# Fitting a nanobody to a cyanobacterial cupin

A tryptophan sits on a strand of the target, a cupin from Cyanobacteriota, in a site that mixes hydrophobic side chains, charged groups and exposed backbone.

Target sequence: MSERCLFRFGFIWIRQMSLLPGEATPWHYDLCHRITVVLQGHTLAIEYDDRMPTKNVTYKPVQIDWDKPSAHLHRAVNSSSEFYEELTIFFLDRPGLNPQPR

Starting nanobody: EVQLVESGGGLVQPGGSLRLSCAASGVTFSDYMMGWFRQAPGKGREFVATHTTFDGGSRTNYADSVKGRFTISRDNAGNSVYLQMNSLRAEDTAVYYCLFADLSGLSFLSQYLYWGQGTQVTVSS

Nothing here is measured in an experiment: all structures and binding effects are computed predictions.

Numbering is sequential along each chain, with no antibody scheme. Cupin residues are marked "target", and all others belong to the binder. Each variant is made from, and compared with, the best design so far, called the parent.

## CDR3 and its neighbouring loops

Problem: What does L109→W do in CDR3?

Solution: It ranks better and becomes the parent. Leucine touches only target M1. As the pose shifts, tryptophan also reaches target E3, R15, T25, P26 and H28, and hydrogen-bonds to target E3. A broad ring with an NH donor plausibly suits this partly polar surface.

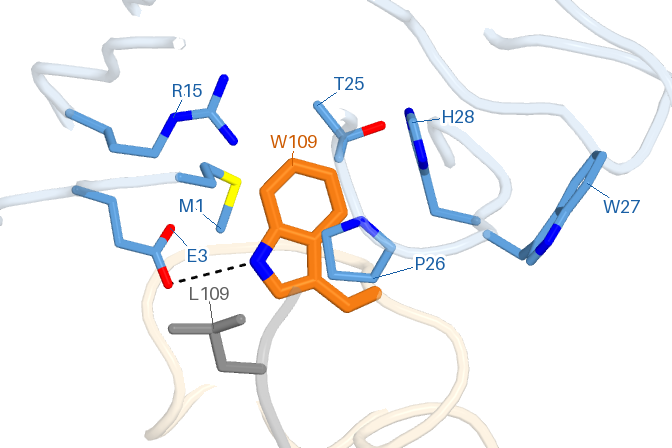
L109→W, with the old side chain gray, the new one orange, and target residues including E3, R15 and H28 blue. Dashes in these pictures mark polar contacts in a single prediction; the description keeps to bonds found in a majority of the models.

Problem: How does T53→S + L113→Q fare?

Solution: The pair comes out far ahead in the prediction and is carried forward. Position 53, in CDR2, has no steady contact before or after. In CDR3, glutamine keeps leucine's contacts with target Y29 and L31 and adds a hydrogen bond to the target Y29 backbone. That bond may help, but neither edit is tested alone.

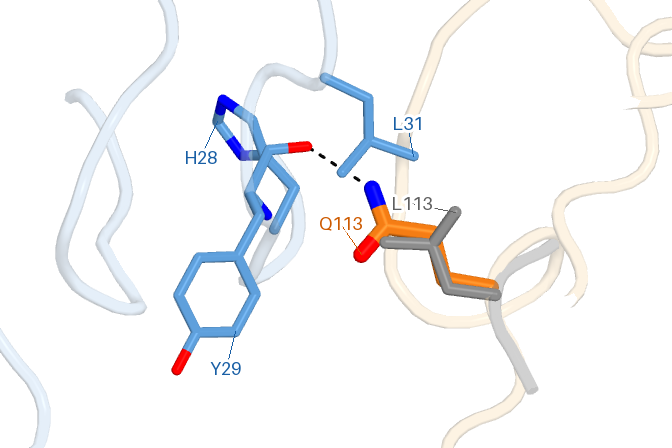
L113→Q beside target H28, Y29 and L31.

Problem: What follows from D55→S + W109→R?

Solution: This variant ranks far worse. Position 55 in CDR2 loses its faint contact with target F9 and G10, while arginine merely grazes target M1, S2 and E3. Losing tryptophan's broad contact is the likelier cause, though either edit could contribute.

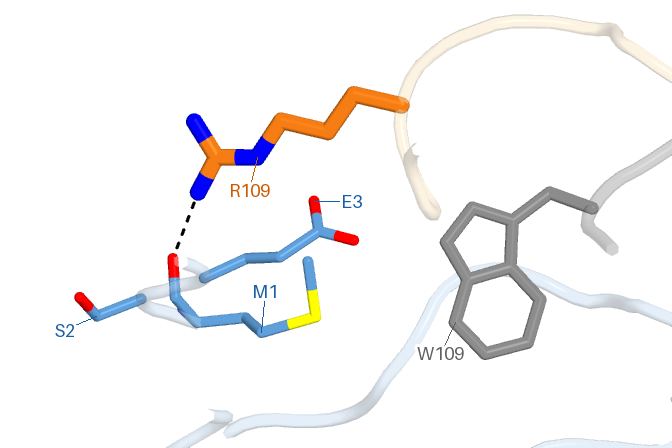
W109→R near target M1, S2 and E3.

Problem: How does M33→K in CDR1 compare?

Solution: It underperforms heavily in silico. Methionine rests against target L31 and P95. Lysine keeps the former, loses the latter and hydrogen-bonds to the target L92 backbone. That bond may not repay the cost of placing a charge among hydrophobic residues.

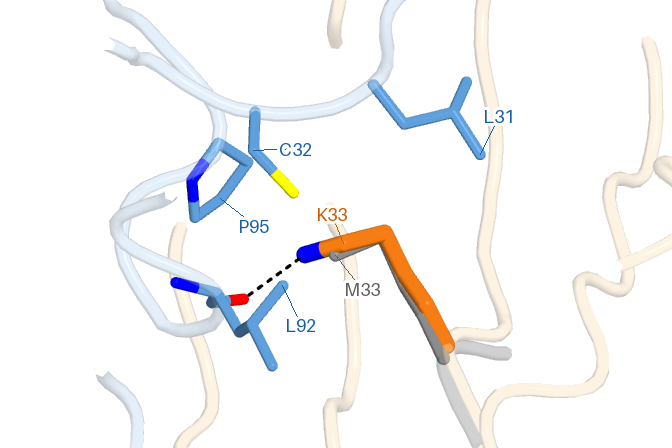
M33→K among target L31, C32, L92 and P95.

Problem: What happens with W109→G?

Solution: It falls far behind in the prediction. The pose shifts, and glycine only brushes target P26 and H28. Tryptophan's wide contact and its bond to target E3 are gone, which supports reading the ring as an anchor.

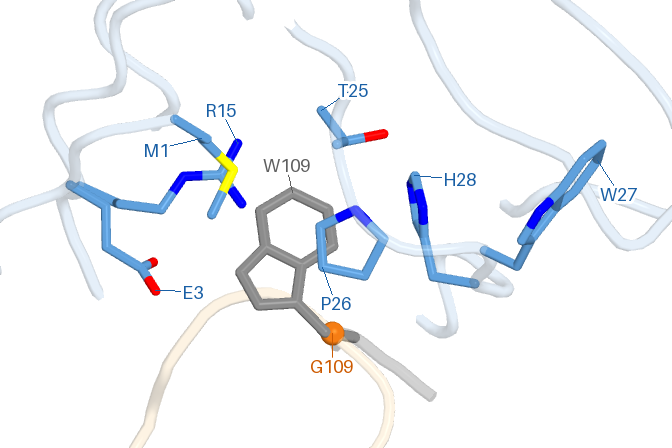
W109→G with target E3, R15, P26 and H28.

Problem: Where does T52→K in CDR2 rank?

Solution: It ranks worse. The side chain trades contact with target F11 for target L92. Short, uncharged threonine may fit this hydrophobic patch more comfortably.

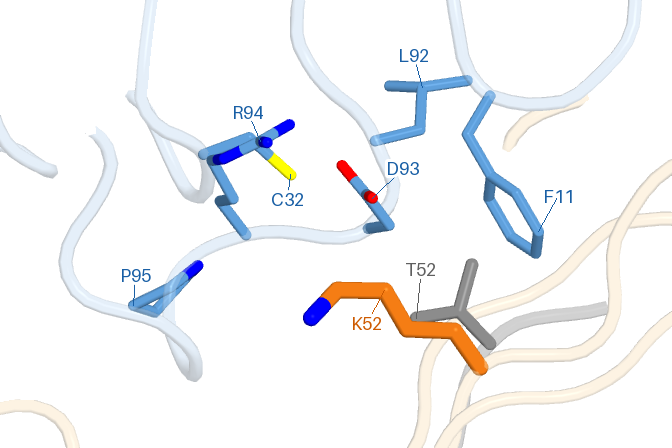
T52→K near target F11, L92 and D93.

Problem: What is the effect of Q113→R?

Solution: The variant ranks far worse. Arginine still bonds to the target Y29 backbone and touches target L31, but no longer lies against the tyrosine. The hydrogen bond alone seems insufficient, so size or charge probably matters too.

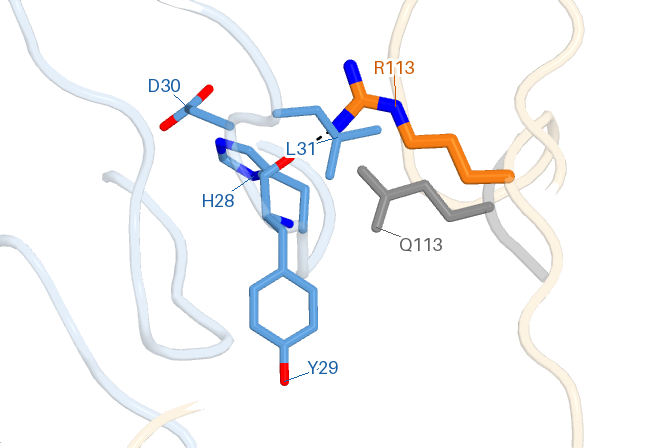
Q113→R beside target Y29, D30 and L31.

## Around target R8 to W13

Problem: How does L103→K in CDR3 fare?

Solution: It comes out far behind in the prediction. L103 touches target W13 and bonds through its backbone to target R8. Lysine instead lies against that arginine, and the salt bridge from binder D31 to target R8 disappears. Repulsion between positive charges is a likely reason.

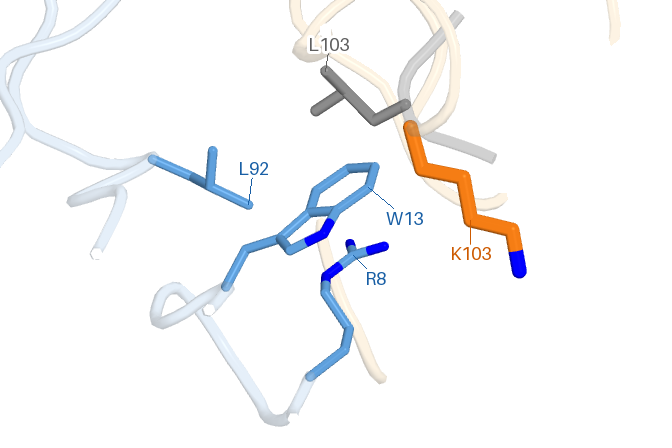
L103→K with target R8, W13 and L92.

Problem: What does D55→E + L99→A do?

Solution: It ranks far worse, and the binder cannot be placed with confidence. In the parent, D55 skims target F9 and G10, while L99 in CDR3 meets target L31. Alanine might leave a hydrophobic gap, but there are no reliable new contacts to explain the result.

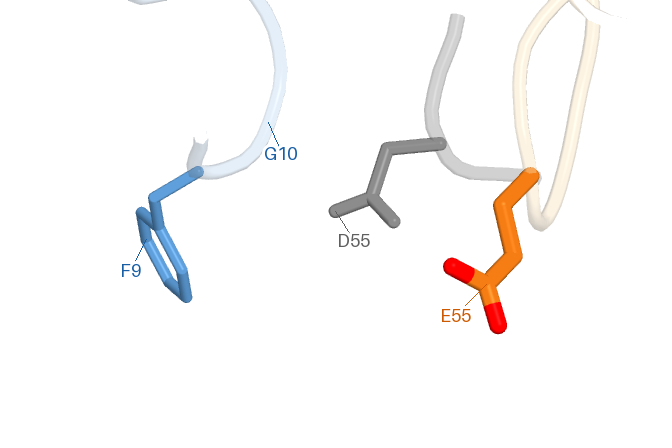
D55→E near target F9 and G10.

Problem: How does R59→S + L103→F compare?

Solution: The pair underperforms in silico. In CDR2, serine keeps contact with target F11 but loses arginine's salt bridge to target D93. Phenylalanine retains the backbone bond to target R8 while exchanging target W13 for target L92. Either change could carry the cost.

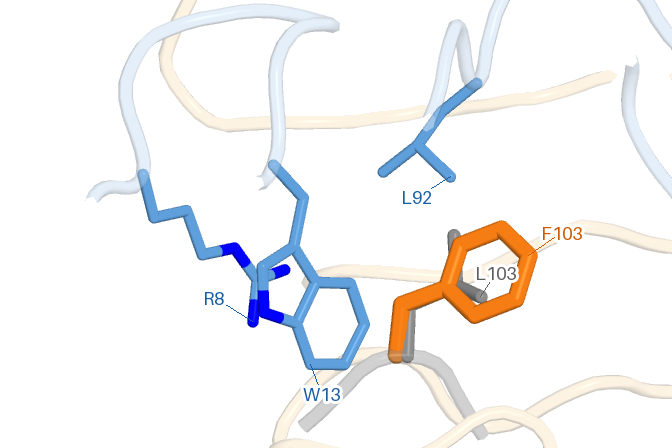
L103→F among target R8, W13 and L92.

## CDR3 against the target's strands and Y29 loop

Problem: What happens with F108→I + Q113→N?

Solution: This variant lands far behind in the prediction. F108 contacts target D30, L31, C32, F90 and L92, whereas isoleucine meets only target W13 and F90. Asparagine, a carbon shorter than glutamine, loses all steady contact, perhaps because it cannot reach the target Y29 backbone. The two effects cannot be separated.

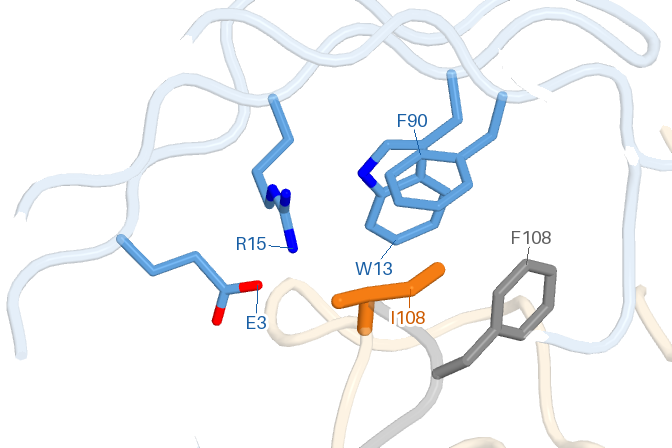
F108→I with target E3, W13, R15 and F90.

Problem: Where does L106→I + F108→L rank?

Solution: It ranks about level with the parent, which is retained. Position 106 keeps target C5 but loses target E3, and L108 settles against target W13 and F90. A ring at 108 thus looks dispensable here. Since I108 has the same partners, suspicion for the previous loss leans toward N113.

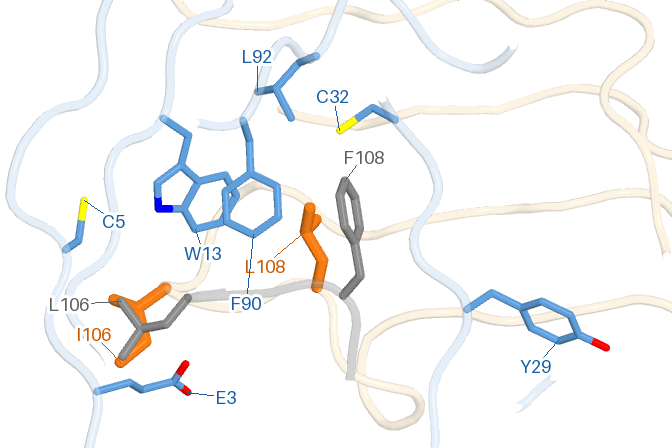
L106→I + F108→L with target E3, C5, W13 and F90.

Problem: What follows from Q113→F?

Solution: It underperforms by a wide margin in silico. Phenylalanine still touches target Y29 and L31, but its ring cannot make glutamine's hydrogen bond. Framework R45 also loses its contacts with target Y29 and A71. Hydrophobic bulk appears a poor substitute for the amide.

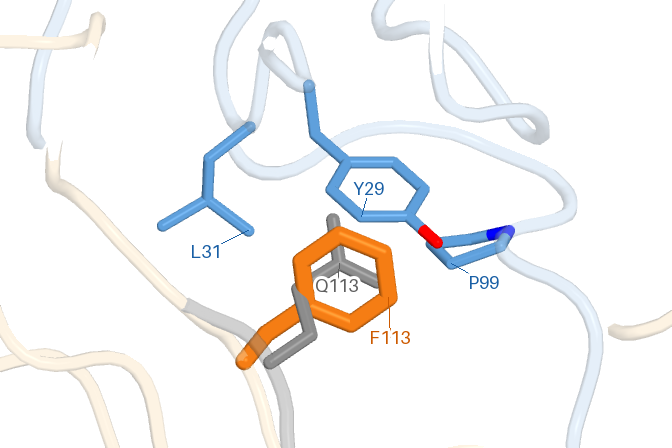
Q113→F near target Y29, L31 and P99.

## The target's D93 loop, N-terminal strand and W27 backbone

Problem: How does T50→L + L106→N fare?

Solution: The prediction is essentially a tie, and the parent stays. In CDR2, leucine firms up a glancing contact with target P95. N106 exchanges packing against target E3 and C5 for a bond between its backbone and that of target C5. The edits may each be neutral, or may offset each other.

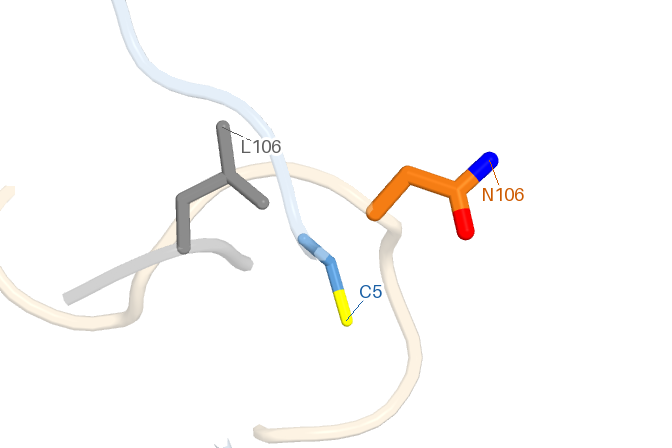
L106→N beside target C5.

Problem: What does R59→G do?

Solution: It ranks worse. Glycine loses the salt bridge to target D93 and scarcely reaches target F11. Both variants lacking R59 fall behind, suggesting that the charge pair is useful.

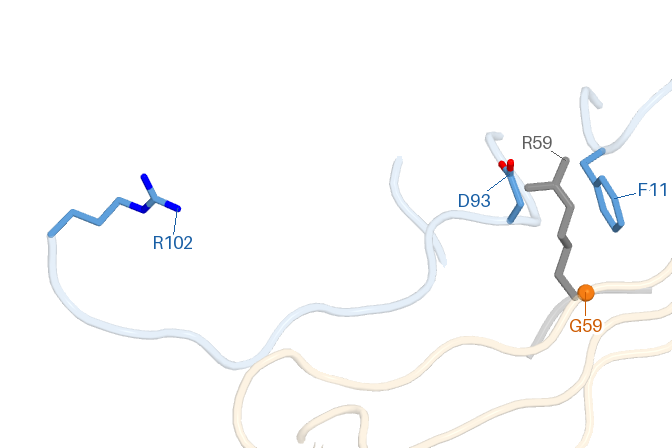
R59→G with target F11, D93 and R102.

Problem: What is the effect of L106→F?

Solution: It strongly outperforms the parent in silico and replaces it. Phenylalanine keeps target E3 and C5 and adds target R4, W13 and R15, while the neighbouring G105 backbone gains a hydrogen bond to target W13. The flat ring probably covers strand surface that leucine, isoleucine and asparagine leave open.

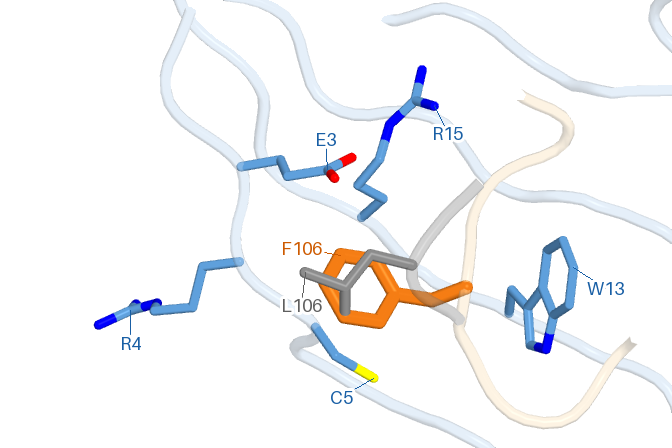
L106→F among target E3, R4, C5, W13 and R15.

Problem: How does S110→Y in CDR3 compare?

Solution: It ranks about the same and is not carried forward. The backbone-to-backbone bond with target W27 persists. Tyrosine gives up serine's side-chain bond to that backbone and gains contact with target Y29 and L73, apparently an even trade.

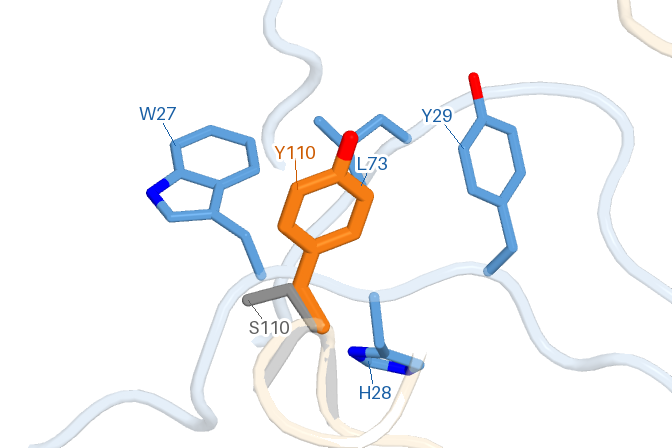
S110→Y beside target W27, H28, Y29 and L73.

## The whole interface

The best design carries T53→S + L106→F + L109→W + L113→Q. It ranks far better than the start, and its interface is predicted with confidence.

Final sequence: EVQLVESGGGLVQPGGSLRLSCAASGVTFSDYMMGWFRQAPGKGREFVATHTSFDGGSRTNYADSVKGRFTISRDNAGNSVYLQMNSLRAEDTAVYYCLFADLSGFSFWSQYQYWGQGTQVTVSS

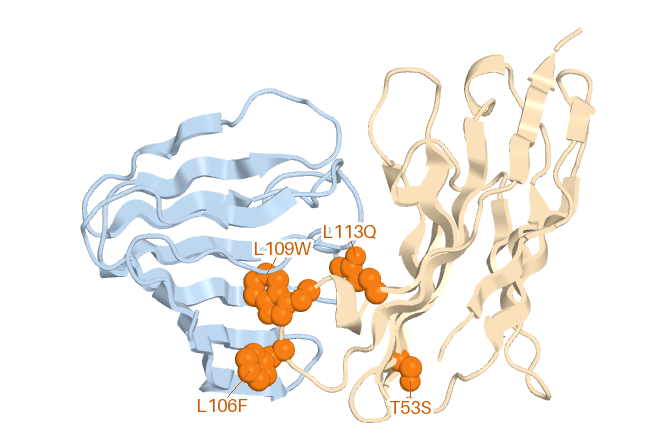
The final complex, with the target pale blue, the binder pale orange, and side chains changed from the start as orange spheres.

The predictions favor an interface led by CDR3. They call for large aromatic side chains at two positions: F106 across the strands bearing target C5 and W13, and W109 against target E3, R15 and the P26 loop. At 113 they favor glutamine, neutral and long enough to bond to the target Y29 backbone.

In support, they favor hydrophobic M33 and L103, small T52, phenylalanine or perhaps leucine at 108, and positive R59 opposite target D93. Position 110, held partly through its backbone, accepts serine or tyrosine.

They disfavor lysine at 33, 52 or 103, arginine or phenylalanine at 113, and removing the ring at 109. A hydrogen bond or extra bulk appears to help only where the whole side chain suits its neighbours.